# Fitting a Minibinder to an EthD Domain Protein

The site on this EthD domain-containing protein from Pedobacter posed a problem of mixed chemistry. Aromatic and aliphatic side chains lay beside a glutamate, a histidine and exposed backbone groups. A binder had to cover the greasy surface without leaving the polar groups stranded, away from water and lacking partners.

Target sequence: MIKFTFLVNKLPHLSTEEFVDYHKNHHAPLFCSIPEVELYVRKYVVNHPIVAEGFPKPLYDALVEISFDSFDDFNSFFNSENYLTKVHPDEPTFFDTSNYVAMATNETIIKAGA

Starting binder, 76 residues: MLTEEVLDEIAEALKESKELPLFMLFDIIHKILKENGYDYDKDAKENKKAIAKELKKLYPNDDKFNKFIRIFLKQN

Computed backbone of the complex, before any changes:
Amino acid sequence: MIKFTFLVNKLPHLSTEEFVDYHKNHHAPLFCSIPEVELYVRKYVVNHPIVAEGFPKPLYDALVEISFDSFDDFNSFFNSENYLTKVHPDEPTFFDTSNYVAMATNETIIKAGA
Amino acid sequence: MLTEEVLDEIAEALKESKELPLFMLFDIIHKILKENGYDYDKDAKENKKAIAKELKKLYPNDDKFNKFIRIFLKQN
Repeated sequence: MIKFTFLVNKLPHLSTEEFVDYHKNHHAPLFCSIPEVELYVRKYVVNHPIVAEGFPKPLYDALVEISFDSFDDFNSFFNSENYLTKVHPDEPTFFDTSNYVAMATNETIIKAGA
Repeated sequence: MLTEEVLDEIAEALKESKELPLFMLFDIIHKILKENGYDYDKDAKENKKAIAKELKKLYPNDDKFNKFIRIFLKQN
């Protein structure tokens, strides 16, 4: 299981609330609307920071996690014409695509969720 | 209108990043245009054509760049 993690910041003109609403209610459904999601994406999770007393201000406005069975499946998804023409063009409308962090990780489940 | 200097910067950055997924190549172009004071959406069709022409000139028989160019020109 390969997990790709993206840390992104909202565009400056959006409020945090506008960004979260757009991400959850427009971009995420758009992402899920292409057939390659059912073929390749095993898990898609968007995380937005909350106020946590005693924690520093978050450096990013969202953490996105996208899981695949293999790196080949990652490449098949993100190089697909549907992703590149239908989903990717929406990304620069709500987050800063010039300044994000991306990493590939191997996920090891130490304690399974409920 | 993209200058020759900006076109050369884009072509070099894409060559250095050729092994990356195609979506990251689009993001690199977006970043370089923004850093040079261009609005990505303004004159996008003309700017994408200029970038595609430069890539075809510099990397004419590269299958990955040929796929990239085809899709890049389809984006709105």

All structures and outcomes here were computed, and none was measured. A script chose the replacements, always in the binder, and each mutant was compared with the parent sequence, meaning the best design up to that point.

## 1. Positions 30 and 67

The first mutant changed His30 to Arg and Lys67 to Tyr. His30, on helix 2, had only grazed target Pro92 and Thr97, while Lys67, on helix 4, had hydrogen-bonded to the backbone of target Asn79.

The modelled interface improved greatly, and this mutant became the parent sequence. Arg30 rested against Pro92, and Tyr67 bonded to the backbone at both Asn79 and Glu81. Arginine's long stem may have suited the proline ring, and tyrosine's rigid ring may have positioned its hydroxyl well, but their contributions could not be separated.

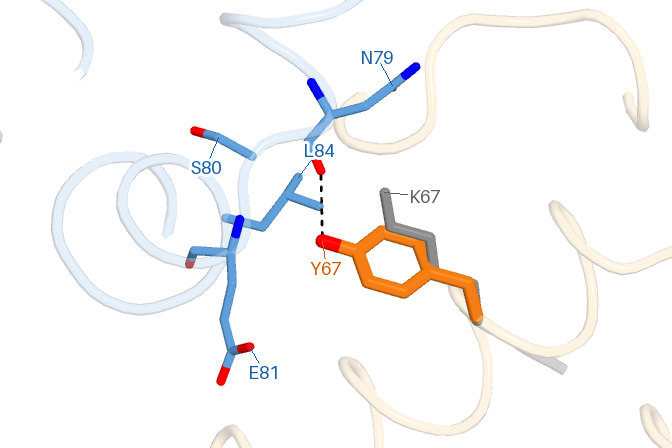
Lys67 to Tyr beside target Asn79, Glu81 and Leu84, with the old side chain gray, the new one orange and target residues blue. Each close-up shows one of several predicted models, with close polar atoms joined by dashes; the text counts only contacts that most of the models share.

## 2. Positions 23 and 71

Next came Phe23 to Val and Ile71 to Gln. Phe23, on helix 2, had nestled against target Phe78, Tyr83 and His88, with a backbone hydrogen bond to His88. Ile71, on helix 4, had touched target Glu81 and Leu84.

This mutant came out far behind in the prediction and could not be placed reliably. Valine was probably too short for the aromatic cluster, and glutamine may have been too polar beside Leu84.

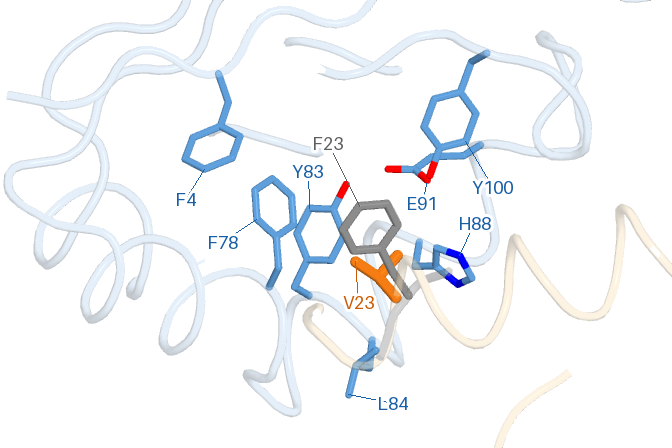
Phe23 to Val among target Phe78, Tyr83 and His88.

## 3. Positions 23, 67 and 75

Here the replacements were Phe23 to Tyr, Tyr67 to Ala and Gln75 to Met. Phe23 had occupied the target's aromatic cluster, Tyr67 had bonded to its backbone, and Gln75, in the terminal loop, had bonded to the backbone of target Leu84.

The modelled interface deteriorated sharply, leaving no trustworthy pose. Neither alanine nor methionine could donate a side-chain hydrogen bond, a plausible cost alongside any effect of the added hydroxyl at 23.

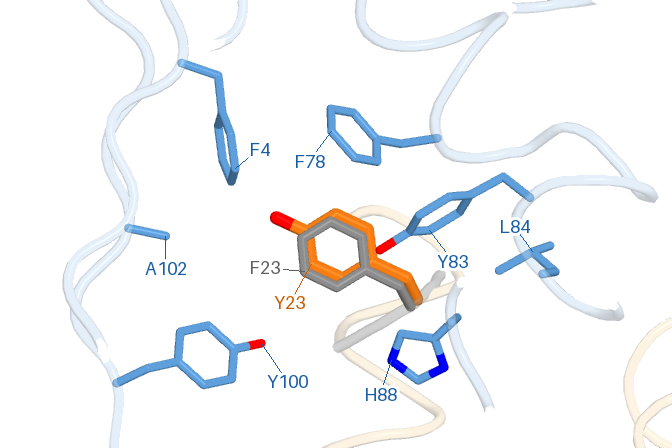
Phe23 to Tyr near target Phe78, Tyr83 and His88.

## 4. Positions 22 and 23

This mutant combined Leu22 to Phe with Phe23 to Leu. Leu22 had lain against target Asn79 and Leu84, next to Phe23 in the aromatic cluster.

The prediction put it well behind. Yet both positions kept their partners, Phe22 made a backbone hydrogen bond to Asn79, and Leu23 also reached target Phe6. The contacts did not explain the loss.

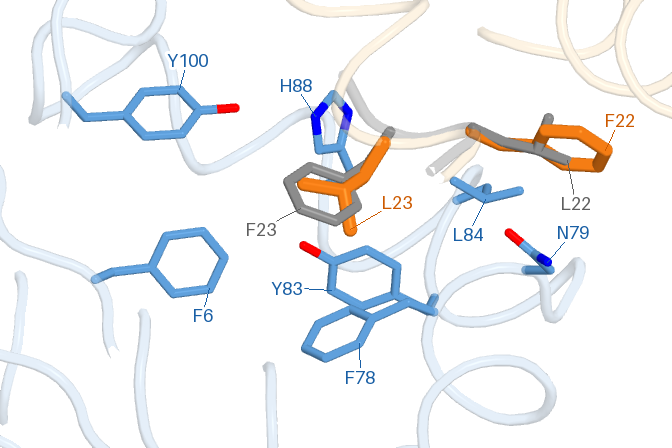
Leu22 to Phe and Phe23 to Leu beside target Phe78, Asn79, Leu84 and His88.

## 5. Positions 23 and 74

Phe23 to Tyr returned, now with Lys74 to His. Phe23 had contacted target Phe78, Tyr83 and His88, and Lys74, on helix 4, had formed a salt bridge with target Glu81.

A large deterioration of the modelled interface followed. Tyr23 kept the same partners, but His74 made no lasting contact. Histidine, shorter and mostly neutral, was probably a poor substitute opposite a carboxylate, although the hydroxyl at 23 may also have mattered.

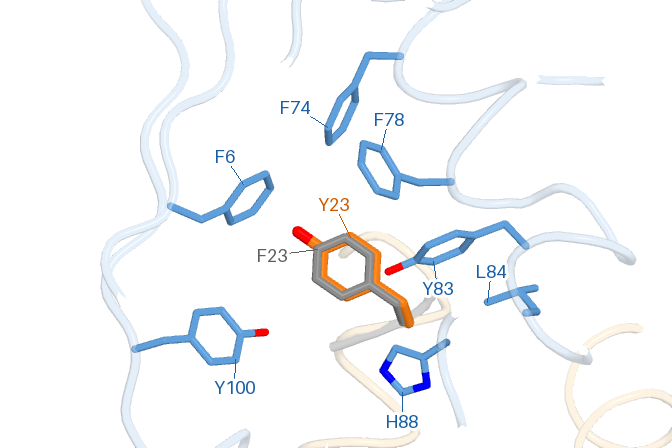
Phe23 to Tyr with target Phe6, Phe78, Tyr83 and His88.

## 6. Positions 67 and 71

Helix 4 received Tyr67 to Leu and Ile71 to Asn. The tyrosine had bonded to the target backbone at Asn79 and Glu81, and the isoleucine had leaned on Glu81 and Leu84.

The mutant finished far behind in the prediction. Leu67 merely brushed Asn79, and Asn71 retained only Leu84. Removing a hydrogen-bonding group from one position and hydrophobic surface from the other probably mismatched both.

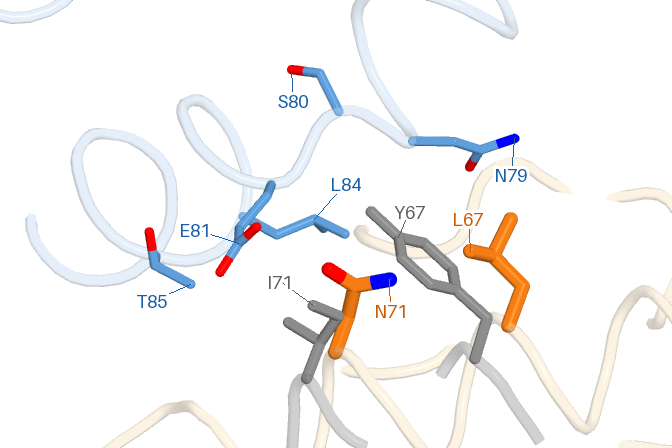
Tyr67 to Leu and Ile71 to Asn near target Asn79, Glu81 and Leu84.

## 7. Positions 48 and 67

Lys48 to Ala accompanied Tyr67 to Lys. Lys48, on helix 3, had no stable target partner, whereas Tyr67 had bonded to the backbone of target Asn79 and Glu81.

The modelled interface deteriorated markedly. Lys67 bonded only to Asn79, Ile71 lost target Glu81, and Gln75 lost its bond to target Leu84. Since Ala48 also stayed off the interface, the likelier cause was the loss of tyrosine, which may have steadied helix 4 against the target.

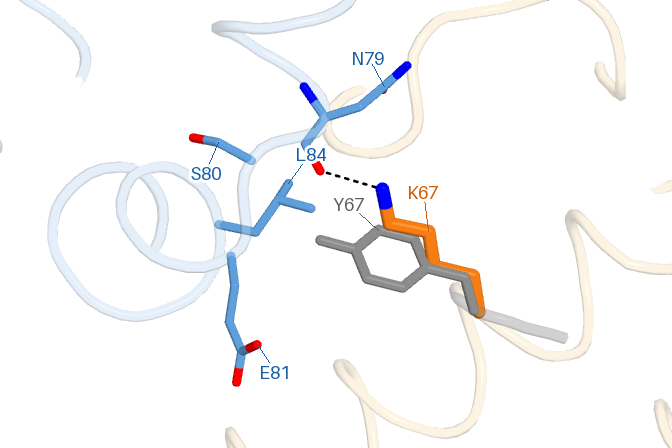
Tyr67 to Lys beside target Asn79 and Glu81.

## 8. Positions 30 and 67

The next replacements were Arg30 to Val and Tyr67 to Arg. Arg30 had covered target Pro92, and Tyr67 had engaged the backbone of target Asn79 and Glu81.

In the prediction, this mutant fell a long way behind. Val30 lost contact, and Arg67 bonded only to Asn79. Binder Pro21 and Phe72 gained contacts with target Phe78 and Leu84 respectively, but the Phe23 backbone bond, Phe26's contact with Leu84 and the Lys74 salt bridge disappeared, suggesting that the binder had shifted.

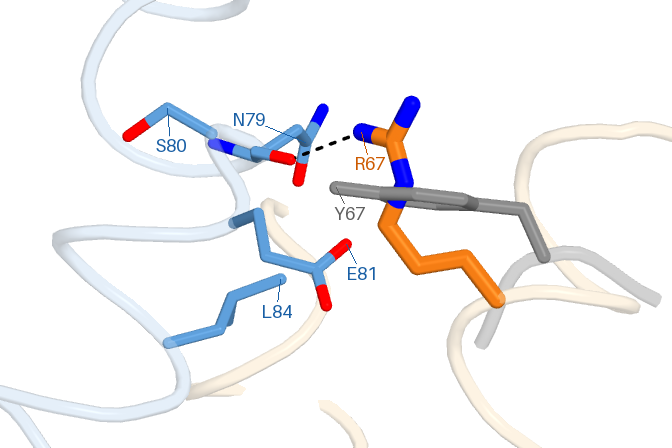
Tyr67 to Arg beside target Asn79, Ser80 and Glu81.

## 9. Positions 23, 67 and 75

Phe23 to Leu, Tyr67 to Arg and Gln75 to Asn were made together. Phe23 had sat among the target's aromatic rings, while Tyr67 and Gln75 had bonded to its backbone.

The modelled interface deteriorated severely, and no dependable pose emerged. Asparagine may have been too short to reach target Leu84, but the other replacements had each appeared in poorly performing mutants already.

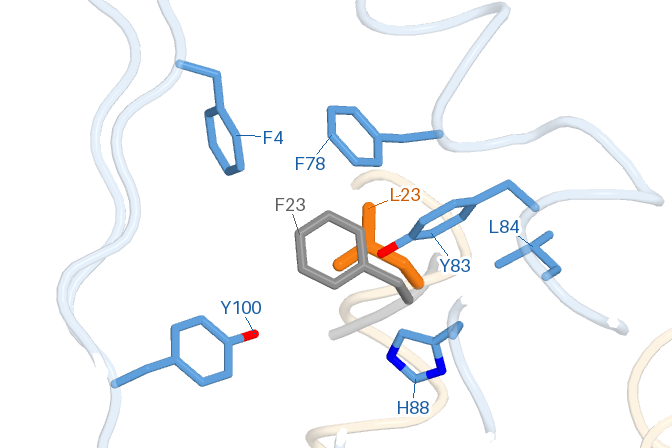
Phe23 to Leu among target Phe78, Tyr83 and His88.

## 10. Positions 15, 33 and 75

This mutant carried Lys15 to Leu, Leu33 to Met and Gln75 to Arg. Lys15, on helix 1, and Leu33, on helix 2, had no persistent target contacts. Gln75 had bonded to the backbone of target Leu84.

It came out ahead in the prediction and became the parent sequence, carrying all three replacements forward. Arg75 kept the Leu84 bond, lay along target Thr85, His88 and Pro89, and hydrogen-bonded to His88. Binder Ile71 also gained Thr85. Arginine's reach and hydrogen-bond donors offered the likeliest explanation, though indirect effects of Leu15 and Met33, both still off the interface, could not be excluded.

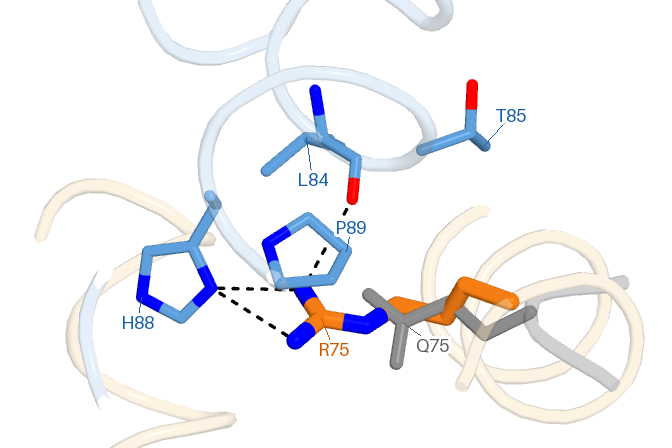
Gln75 to Arg with target Leu84, Thr85, His88 and Pro89.

## 11. Positions 26 and 67

Phe26 to Val was paired with Tyr67 to Ile. Phe26, on helix 2, had covered target Leu84 and His88, and Tyr67 had supplied hydrogen bonds to the target backbone.

The prediction left this mutant far behind, with its placement uncertain. Valine offered less surface and isoleucine no hydroxyl, so either could have been responsible.

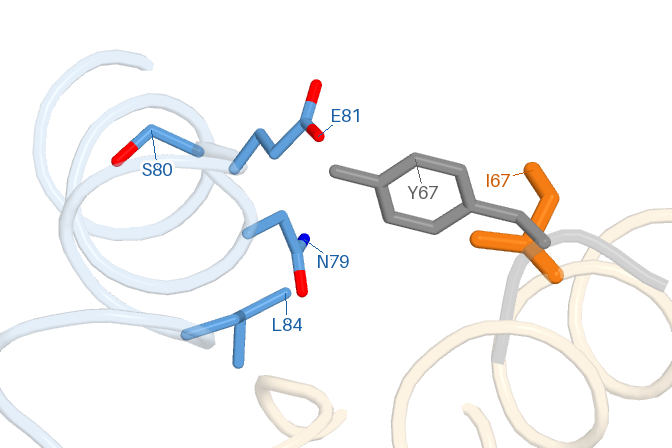
Tyr67 to Ile near target Asn79, Glu81 and Leu84.

## 12. Positions 22, 26 and 31

Helix 2 took Leu22 to Ser, Phe26 to Trp and Lys31 to His. Leu22 had touched target Asn79 and Leu84, with a backbone bond to Asn79. Phe26 had contacted target Leu84 and His88, and Lys31 had met target Ser98.

The modelled interface deteriorated greatly, and no credible arrangement was found. Serine may have uncovered Leu84 while tryptophan crowded it, and the effect of His31 remained unknown.

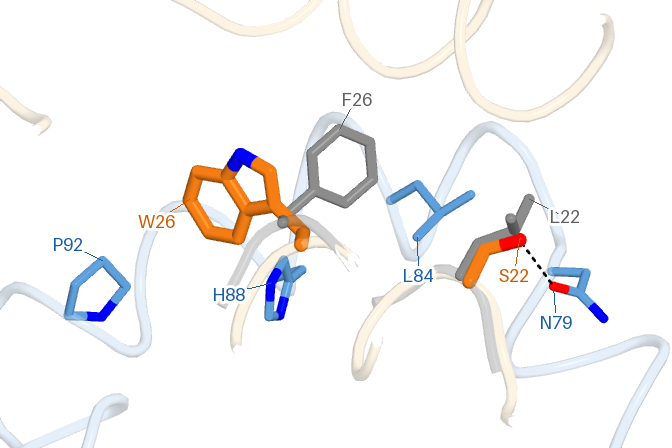
Leu22 to Ser and Phe26 to Trp near target Asn79, Leu84 and His88.

## 13. Positions 23 and 75

Phe23 to Val was tried with Arg75 to Phe. In this parent, Phe23 had contacted target Phe6, Phe78, Tyr83 and His88, while Arg75 had bonded to target His88 and the Leu84 backbone.

The mutant trailed badly in the prediction and lacked a reliable pose. Valine probably underfilled the cluster, and phenylalanine could not reproduce arginine's hydrogen bonds.

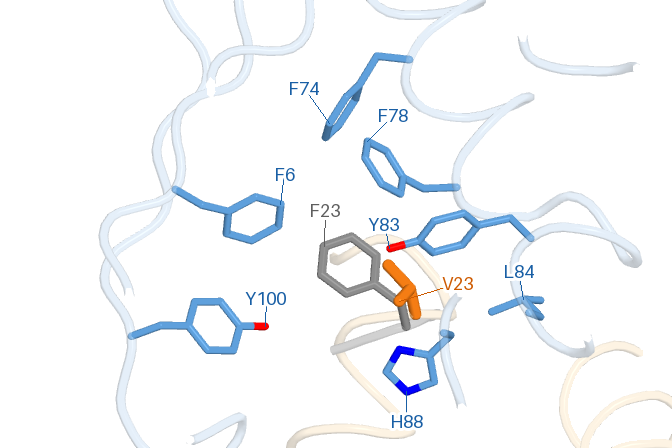
Phe23 to Val among target Phe6, Phe78, Tyr83 and His88.

## 14. Positions 70 and 74

The replacements Arg70 to Lys and Lys74 to Pro both fell on helix 4, where each original residue had formed a salt bridge with target Glu81.

The modelled interface deteriorated steeply. Neither new residue held a target contact, although Lys70 remained positive. Tyr67 lost its bond to target Glu81, Ile71 its contact with Thr85, and Arg75 its bond to Leu84. Proline, lacking a backbone NH, may have distorted the helix end and spread the damage.

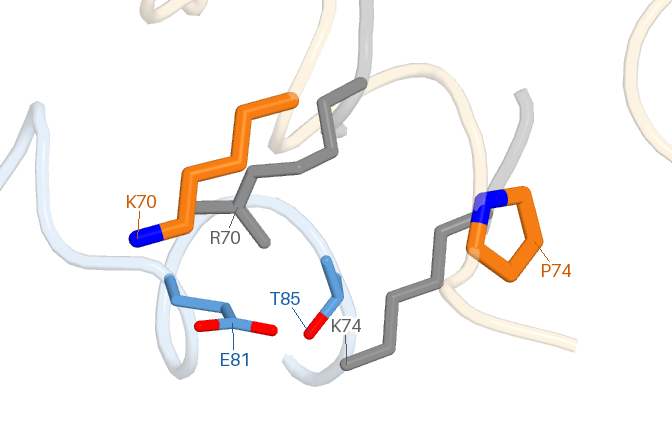
Arg70 to Lys and Lys74 to Pro opposite target Glu81 and Thr85.

## 15. Positions 27 and 30

Asp27 to Met came with Arg30 to Leu. Asp27, on helix 2, had hydrogen-bonded to target His88 and Tyr100 and touched Thr97, while Arg30 had rested on target Pro92.

The result lay far behind in the prediction, without a well-defined pose. Methionine presumably left the histidine and tyrosine short of a polar partner, and leucine may not have reached Pro92.

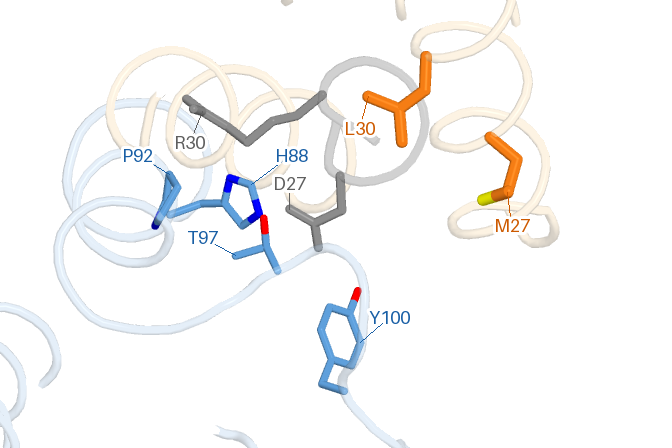
Asp27 to Met and Arg30 to Leu, overlaid on the parent's pose, with target His88, Pro92 and Tyr100.

## 16. Positions 21, 27 and 74

This mutant introduced Pro21 to Ala, Asp27 to Leu and Lys74 to Glu. Pro21, in a loop, had touched target Phe74, Asp27 had bonded to target His88 and Tyr100, and Lys74 had paired with target Glu81.

The modelled interface deteriorated heavily, and the binder's position became uncertain. Likely causes included charge repulsion at Glu81 and the loss of aspartate's hydrogen bonds, while alanine may have loosened the loop.

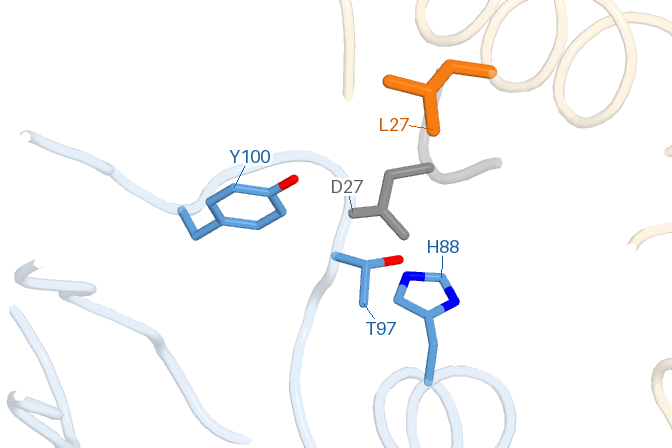
Asp27 to Leu, overlaid on the parent's pose, with target His88, Thr97 and Tyr100.

## 17. Positions 23, 67 and 71

Phe23 to Leu was joined by Tyr67 to Thr and Ile71 to His. Phe23 had filled the target's aromatic cluster, Tyr67 had bonded to its backbone, and Ile71 had contacted target Glu81, Leu84 and Thr85.

The prediction placed the mutant far behind and yielded no convincing pose. Threonine's hydroxyl probably lacked tyrosine's reach, but the altered packing at 23 and 71 could equally have contributed.

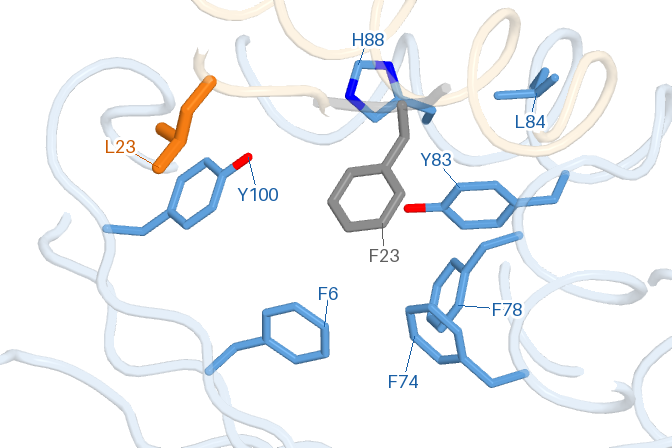
Phe23 to Leu, overlaid on the parent's pose, with target Phe6, Phe78, Tyr83 and His88.

## 18. Positions 30 and 67

Arg30 to Tyr was combined with Tyr67 to Phe. The arginine had lain against target Pro92, and the tyrosine had bonded to the backbone of target Asn79 and Glu81.

The modelled interface deteriorated, though less than in the other rejected mutants. Phe67 only skimmed Asn79 and Leu84, consistent with the hydroxyl having made the bonds. Tyr30 contacted target Ser98 instead of Pro92, and binder Asp27 lost target Thr97. A new salt bridge between binder Lys34 and target Asp96 apparently did not compensate.

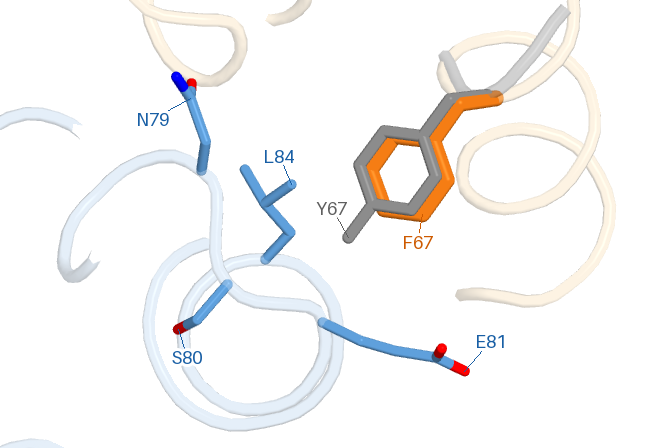
Tyr67 to Phe beside target Asn79, Glu81 and Leu84.

## What the predictions favored

The best design was mutant 10, which came out far ahead of the start in the prediction and had a confidently modelled interface. It carried Arg30 and Tyr67 from mutant 1, together with Leu15, Met33 and Arg75.

Final sequence: MLTEEVLDEIAEALLESKELPLFMLFDIIRKIMKENGYDYDKDAKENKKAIAKELKKLYPNDDKFNYFIRIFLKRN

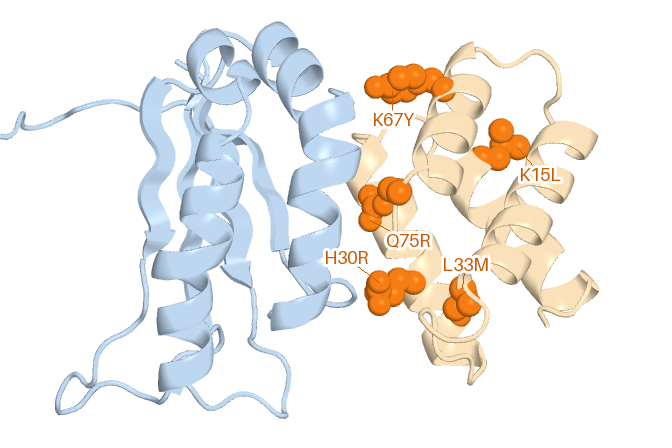
The final complex, with the target pale blue, the binder pale orange and side chains that differ from the start shown as orange spheres.

Because replacements always came in groups, the preferences at individual positions remained inferences. The predictions favored a hydrophobic center, with binder Phe23 in the target's aromatic cluster and Leu22, Phe26 and Ile71 around target Leu84. Every mutant that altered one of these fell far behind.

Around that center, they favored polar side chains with the right reach. Binder Asp27 served target His88 and Tyr100, Tyr67 bonded to the backbone of target Asn79 and Glu81, and Arg70 and Lys74 supplied positive charge opposite Glu81. Arg30 covered target Pro92, while Arg75 combined packing with hydrogen bonds to target His88 and the Leu84 backbone.

The changes to avoid, on these predictions, were shrinking the central side chains or making them polar, exchanging hydrogen-bonding groups for hydrocarbon, giving up tyrosine at 67, and placing proline or negative charge at binder position 74.